# Side-chain requirements of a nanobody against a HicB family antitoxin

The site on this HicB family antitoxin, from a type II toxin-antitoxin system of Actinomycetes, posed a mixed chemical problem. A binder had to cover nonpolar strand and loop residues while accommodating exposed backbone groups and nearby carboxylates, which are costly to bury without a partner.

Target sequence: MATVRRDSRTTAFVDQERLRYFLAAVTPAKAEIVAEGGGWSVFIPGLPVAADGATVDEALDETVAALREYAEDWQDHLLDAPNHAANWGLVQLICLSDDAQLRDWLVGAGR

Starting nanobody: EVQLVESGGGLVQAGGSLRLSCVASGINVSTSTLAWYRQPPGNERDWVATIVRSRTNYADSVKGRFTVSRDNAKNTLYLQMNSLEPEDTATYYCWDYKPRIWGQGTLVTVSS

The two are predicted to dock like this:
């Protein structure tokens, strides 16, 4: 007896904001935001995402830029790399979010 | 203009130690967010460690064996590598997060 399998790739229409909200809820940033040395440092443990600035807003803005570069690099070079494949959800969250949403996500607000 | 120049690579036996240097110009290492990456032969560059102000962050594969530090007087970032394994063989690169500049790299070969 043969099992008939349909191609699992189908088109679905979903509200992008609902999808982003769900991804933000299940993918907490776990960013460390630290005031030291007359400025601010932001980094995400275990990821190559870090930045600093004279103010917390400046450091967060630079961290958003680092997140966008990580997502681009992931799509270009890291999709098939074993140690980065699990970050697909994070990359989608970055791509679906504007800068303000990513800043809120970094500080644990506005999921 | 920002420039990063790595040195200190070479051949070392497994279990050995090596210290890499990244000499910077055009930035102050003391206040910069800097990282080490490595590219094993035939593979993509892989993150090793980051230093942001007084905080350090390491990839799991090197945690406990590698240490990042700075020498502000020499404007130099260091990577102290202990308990080296053949899997640590790679070209090691220094990276500046802003303005996103790579160094030229230094080759580390760990023989069994």
């Amino acid at each position: 007896m043969a099992t008939v399998r349909r191609d699992s790739r189908t088109t679905a229409f979903v509200d992008q904001e609902r999808l982003r909200y769900f991804l933000a809820a299940v993918t907490p940033a776990k960013a460390e935001i630290v005031a030291e040395g007359g400025g601010w440092s932001v980094f995400i443990p275990g990821l190559p995402v870090a930045a600093d600035g004279a103010t917390v807003d400046e450091a967060l803005d630079e961290t958003v830029a680092a997140l966008r570069e990580y997502a681009e690099d992931w799509q270009d070079h890291l999709l098939d790399a074993p140690n980065h494949a699990a970050n697909w959800g994070l990359v989608q969250l970055i791509c679906l979010s504007d800068d303000a949403q990513l800043r809120d996500w970094l500080v644990g607000a506005g999921r | 203009e920002v420039q990063l120049v790595e040195s200190g690579g070479g051949l070392v036996q497994a279990g050995g130690s090596l210290r890499l240097s990244c000499v910077a110009s055009g930035i102050n290492v003391s206040t910069s967010t800097l990282a080490w990456y490595r590219q094993p032969p035939g593979n993509e560059r892989d993150w090793v460690a980051t230093i942001v102000r007084s905080r350090t962050n390491y990839a799991d594969s090197v945690k406990g064996r590698f240490t990042v530090s700075r020498d502000n007087a020499k404007n130099t970032l260091y990577l102290q590598m202990n308990s080296l394994e053949p899997e640590d063989t790679a070209t090691y690169y220094c990276w500046d997060y802003k303005p996103r500049i790579w160094g030229q790299g230094t080759l580390v070969t760990v023989s069994s």

Numbering ran sequentially along each chain, without an antibody numbering scheme. All structures and binding effects were computed, and none was measured at the bench. Each mutant was built from the incumbent, the best design up to that point, and compared with it.

## 1. R55Y

In CDR2, R55 formed a salt bridge with target E32 and lay against target F43. Tyrosine left predicted binding essentially unchanged and was not retained. It touched target V34 and F43, while binder T33, V52 and K98 lost some packing. The added nonpolar contact may have offset these losses and the missing charge pair.

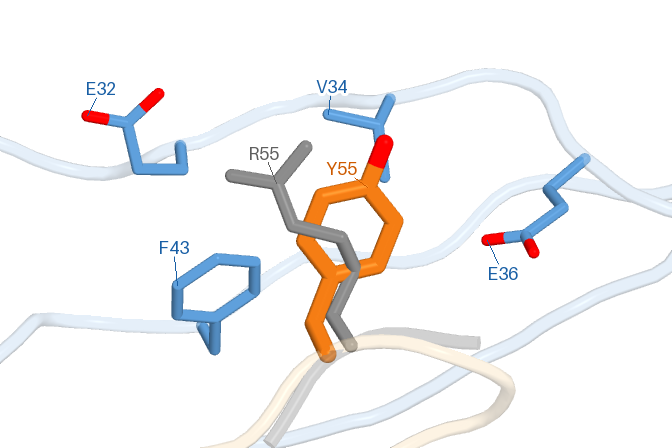
R55Y with target E32, V34, E36 and F43, showing the old side chain in gray, the new in orange and target residues in blue. These views use one predicted model apiece and draw its polar contacts as dashes; only those that persist from model to model count as bonds in the text.

## 2. K98L

K98 in CDR3 rested against target E62 and formed a salt bridge with it. Leucine was predicted to diminish binding. The mutant could not be placed reliably, plausibly because a hydrocarbon side chain offered nothing to the carboxylate.

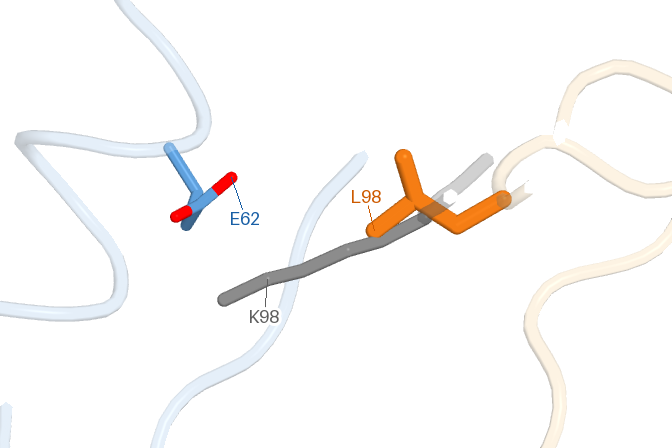
K98L beside target E62.

## 3. R100K

R100, also in CDR3, packed and paired its charge with target E69. The calculation was indifferent to lysine, so arginine stayed. K100 kept both interactions, although binder K98 no longer packed against target E62. Either cation appeared adequate.

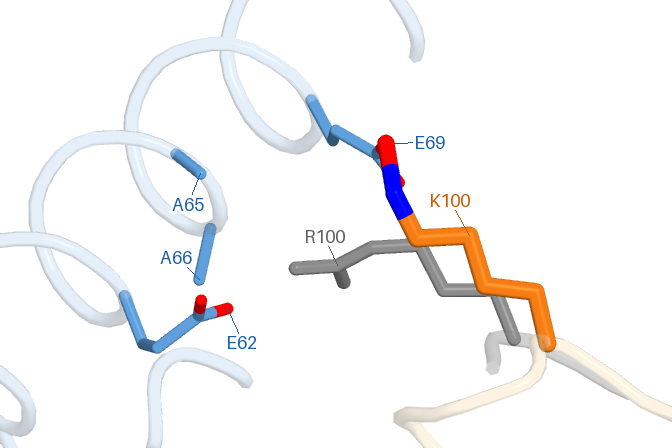
R100K with target E62, A65, A66 and E69.

## 4. R53N

R53 in CDR2 lay along target E36, G39 and S41, hydrogen-bonding to S41 and forming a salt bridge with target D52. The asparagine mutant was expected to bind about equally well and was set aside. It preserved the E36 packing and S41 bond, though binder S54 lost its backbone bond to E36. The D52 salt bridge thus seemed dispensable.

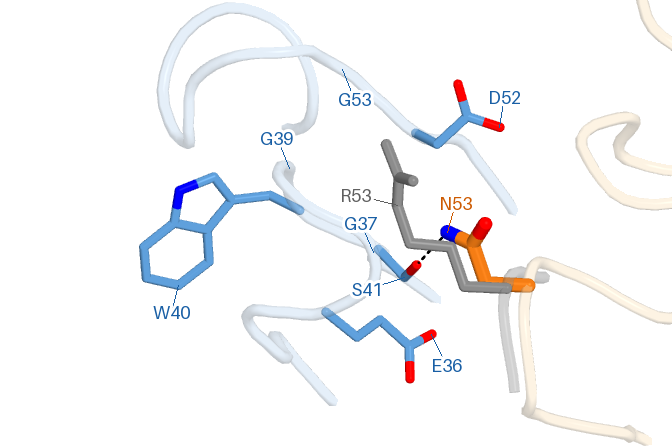
R53N among target residues including E36, G39, S41 and D52.

## 5. S54K

S54 in CDR2 hydrogen-bonded to target E36 through both side chain and backbone. Lysine was disfavored by the calculation, and no dependable binding mode emerged. Despite its complementary charge, it was probably too long to reproduce serine's close-range bonding.

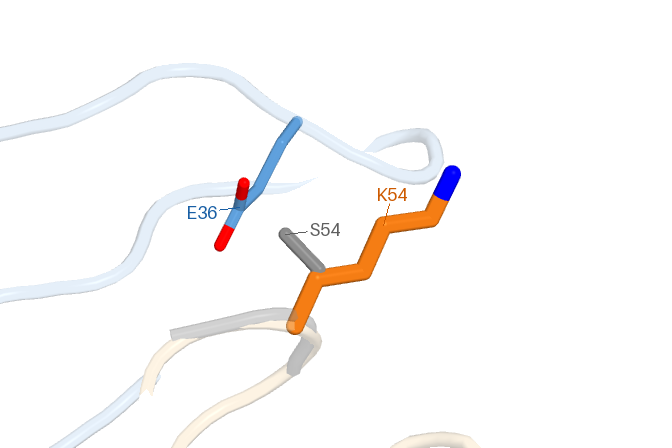
S54K beside target E36.

## 6. R53S

This mutation shortened R53, the partner of target E36, G39, S41 and D52, to serine. The mutant was expected to be a weaker binder, and its placement was uncertain. Since asparagine had been tolerated, charge loss alone was an unlikely cause. Serine may have been too short to reach S41 and cover E36.

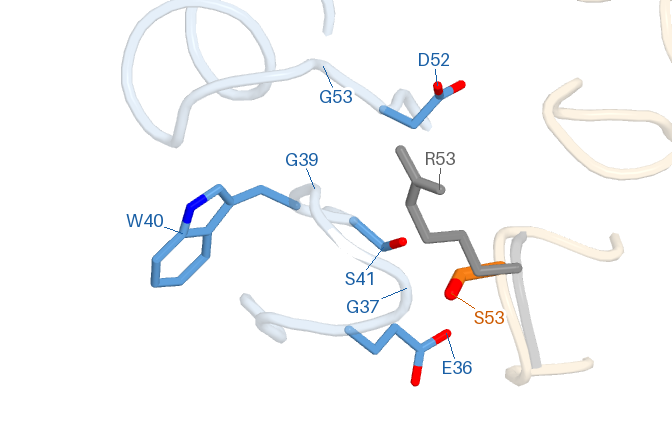
R53S laid onto the earlier design's pose, with target residues including E36, S41 and D52.

## 7. T33I

T33 in CDR1 touched target A50. Isoleucine was predicted to boost binding, and this mutant became the incumbent. I33 extended across target A50, A51 and D52, although binder V52 lost packing with target S41 and F43, and binder Y97 with A50. A larger, nonpolar side chain probably covered the small alanines of this strand better.

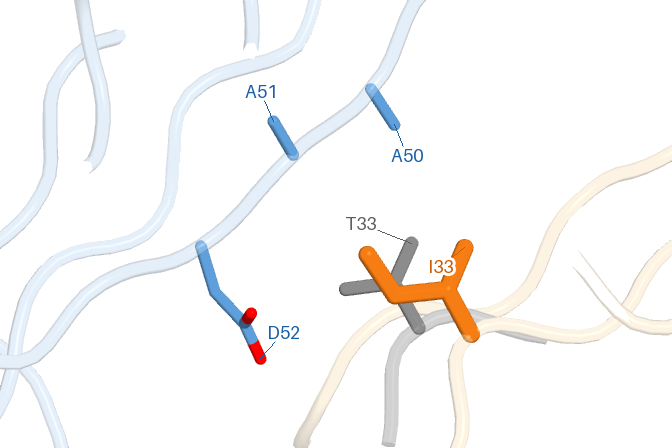
T33I with target A50, A51 and D52.

## 8. N57D

N57 in CDR2 contacted target F43 and P45 and hydrogen-bonded to the backbone of target I44, G46 and L47. The calculation disfavored aspartate. The packing survived and binder T50 reached F43, but the backbone bonds vanished and the new charge sat near target E32. Repulsion and loss of the amide donor were both plausible causes.

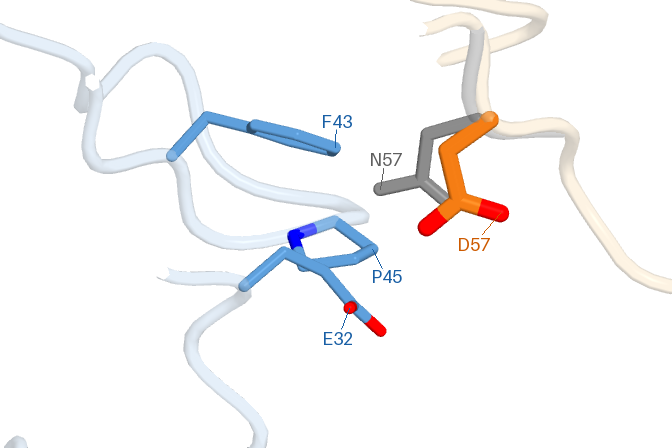
N57D with target E32, F43 and P45, the old binder laid onto the new pose.

## 9. V52M

In the incumbent, V52 of CDR2 only grazed target S41 and A50. Methionine made no appreciable difference to predicted binding and was not kept. It reached target F43, while binder R53 and R100 gained packing with target G37 and E69, respectively. R53 also lost its bond to S41, so gains and losses may have canceled.

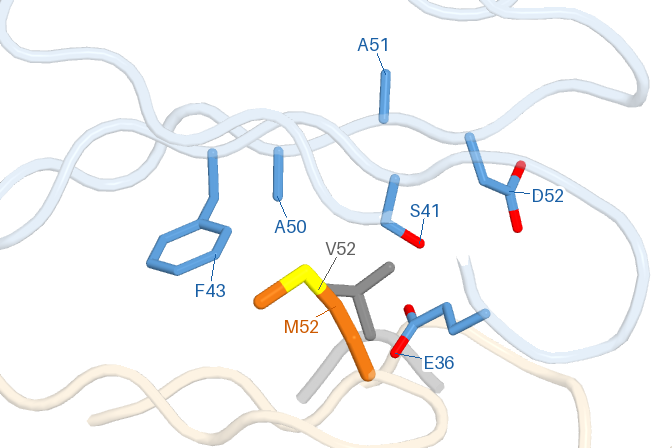
V52M with target residues including S41, F43 and A50.

## 10. K98L

K98L was tested again, now alongside I33, where K98 still formed its salt bridge with target E62. The mutant was expected to be a much weaker binder. Once more it had no reliable placement, consistent with a need for positive charge near this acidic helix.

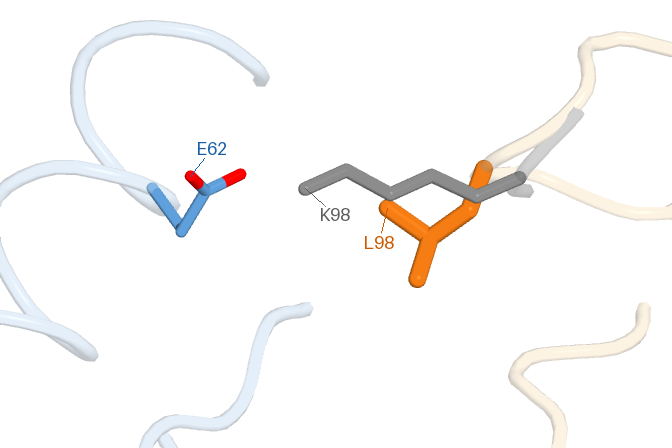
K98L laid onto the earlier design's pose, beside target E62.

## 11. N57Q

Glutamine lengthened N57, which bonded to the target I44, G46 and L47 backbone, by one methylene. This was predicted to diminish binding. Q57 still touched target F43 and P45, but the hydrogen bonds disappeared and the nanobody shifted. In the framework, E44 moved from target H77 to L78 and A81, W47 left target L47 and P48, and Y37 met P48. The loop apparently required an amide of asparagine's length.

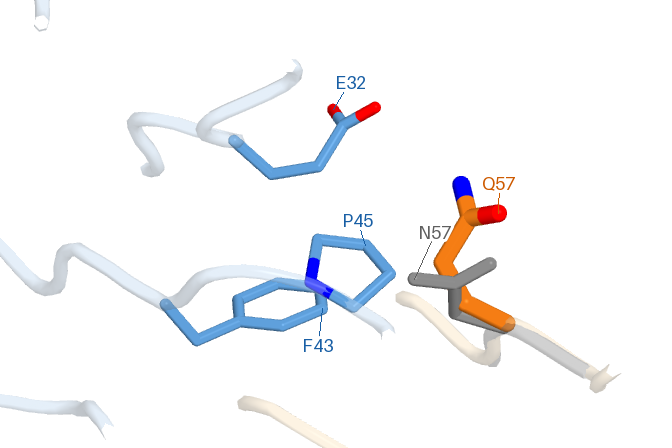
N57Q with target E32, F43 and P45, the old binder laid onto the new pose.

## 12. S54R

Arginine replaced S54, the hydrogen-bonding partner of target E36. The calculation strongly disfavored it and yielded no trustworthy arrangement of the complex. Together with S54K, this suggested that a long cation could not substitute for a compact hydroxyl here.

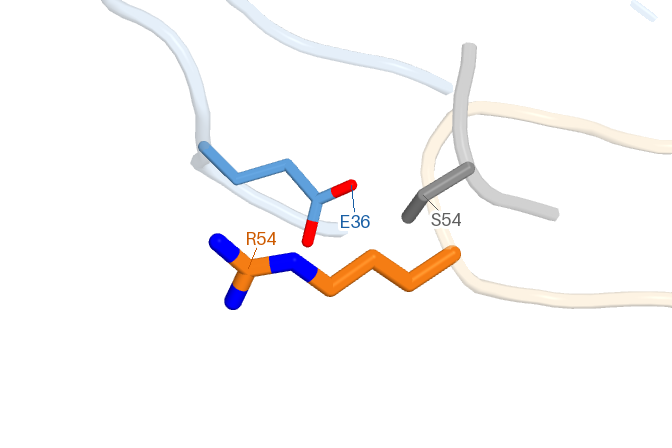
S54R beside target E36.

## 13. Y97Q

In the incumbent, Y97 of CDR3 hydrogen-bonded to target E62. The glutamine mutant was expected to be a stronger binder and took over as incumbent. Q97 bonded instead to the backbone of target A50. Either that bond or removal of the bulky ring could have accounted for the gain.

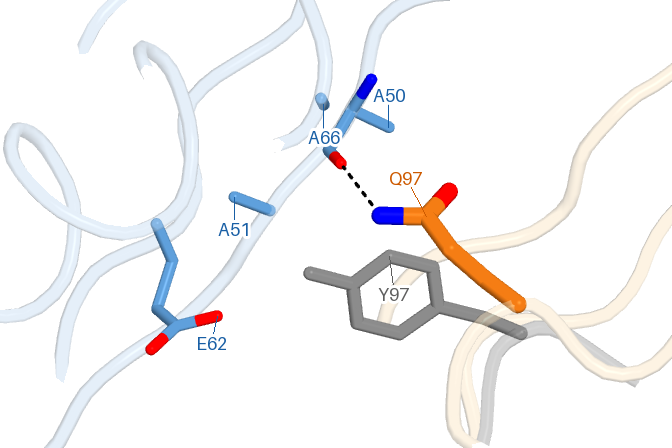
Y97Q with target A50, A51, E62 and A66.

## 14. Q97S

Q97, bonded to the target A50 backbone, was shortened to serine. Predicted binding held level, and glutamine was retained. S97 made no persistent target contact, which suggested that removing tyrosine had mattered more than forming the new bond.

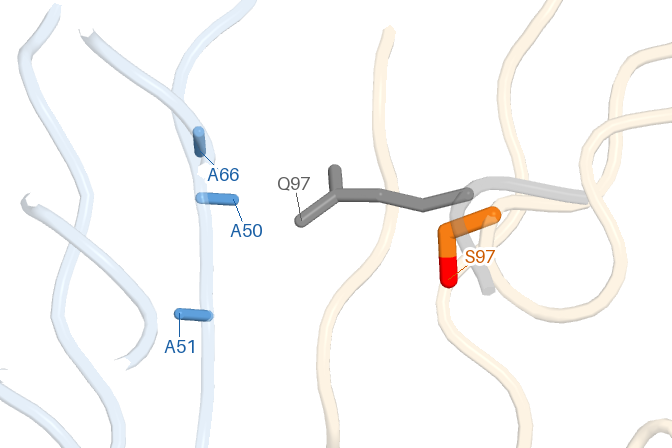
Q97S with target A50, A51 and A66.

## 15. I33L

I33, spanning target A50, A51 and D52, was exchanged for its isomer leucine. A weaker binder was expected from this mutation. L33 kept the alanine contacts but missed D52, while binder V52 regained target S41. Hydrophobicity alone seemed insufficient, and isoleucine's branching probably fitted the strand better.

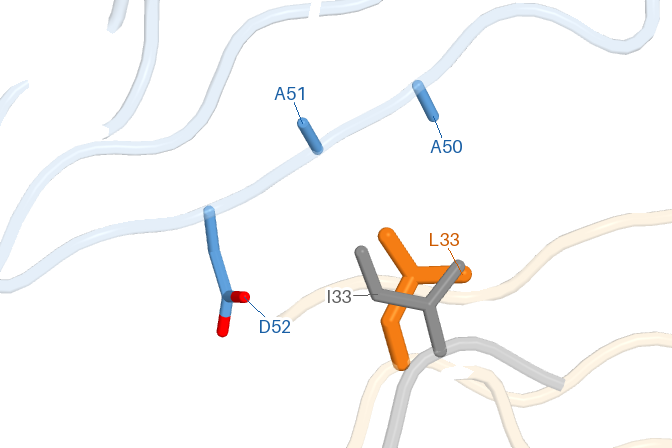
I33L with target A50, A51 and D52.

## 16. V52I

V52 now rested against target A50. Isoleucine was favored by the calculation and was carried forward. I52 contacted target S41, A50 and A51, bridging neighboring strands. Unlike methionine, it added bulk while preserving valine's β-branching, which likely filled the space without disturbing binder R53.

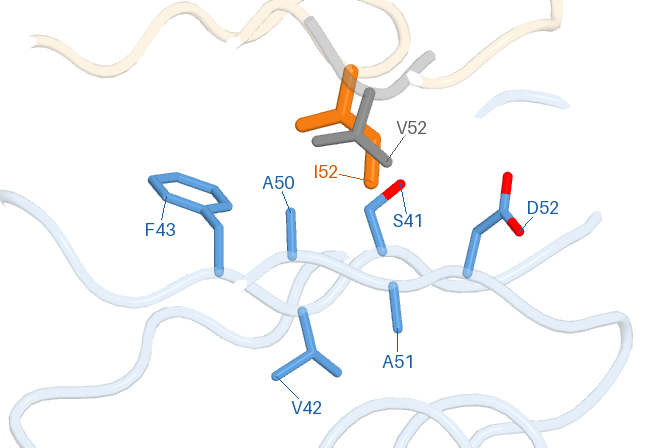
V52I with target residues including S41, A50 and A51.

## 17. L34I

L34 in CDR1 had no lasting contact with the target. Isoleucine was neutral in the calculation, so leucine remained. I34 likewise stayed clear of the target, and binder I52 lost its contact with target A50 at no evident cost.

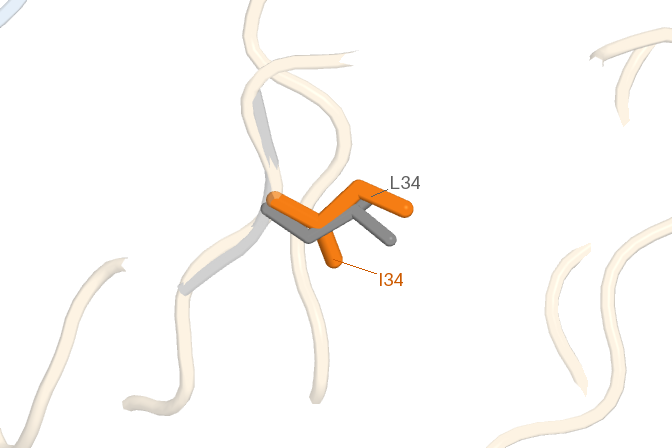
L34I, with no target residue close enough to be drawn.

## Final design and site preferences

The best design was T33I/V52I/Y97Q. It was expected to be a much stronger binder than the starting nanobody, and its interface was predicted with confidence.

Final sequence: EVQLVESGGGLVQAGGSLRLSCVASGINVSTSILAWYRQPPGNERDWVATIIRSRTNYADSVKGRFTVSRDNAKNTLYLQMNSLEPEDTATYYCWDQKPRIWGQGTLVTVSS

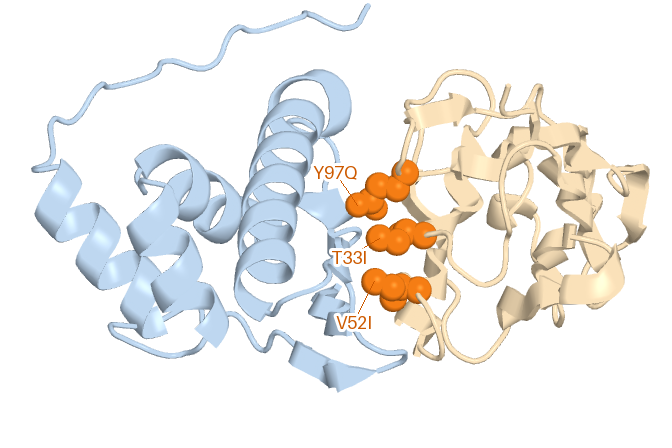
The final complex, with the target in pale blue, the binder in pale orange and the side chains that differ from the start as orange spheres.

The predictions favored isoleucine at binder positions 33 and 52, covering the target strand around A50 and A51. They also favored compact, precisely placed polar groups: S54 against target E36, and N57 against the target backbone at I44, G46 and L47. Position 53 appeared to need a polar side chain long enough to reach target S41, whereas position 97 did better with glutamine than tyrosine and tolerated serine.

Along the target's acidic helix, lysine was preferred to leucine at binder position 98, although its E62 salt bridge was not evident in the final model. Either arginine or lysine at position 100 served target E69, and position 55 accepted arginine or tyrosine over target F43. Framework W47 covered target G46 to P48 and framework E44 met target H77, but neither was varied.

The calculations argued against long cations at binder position 54, an acid or a longer amide at 57, serine at 53, and leucine at 33 or 98.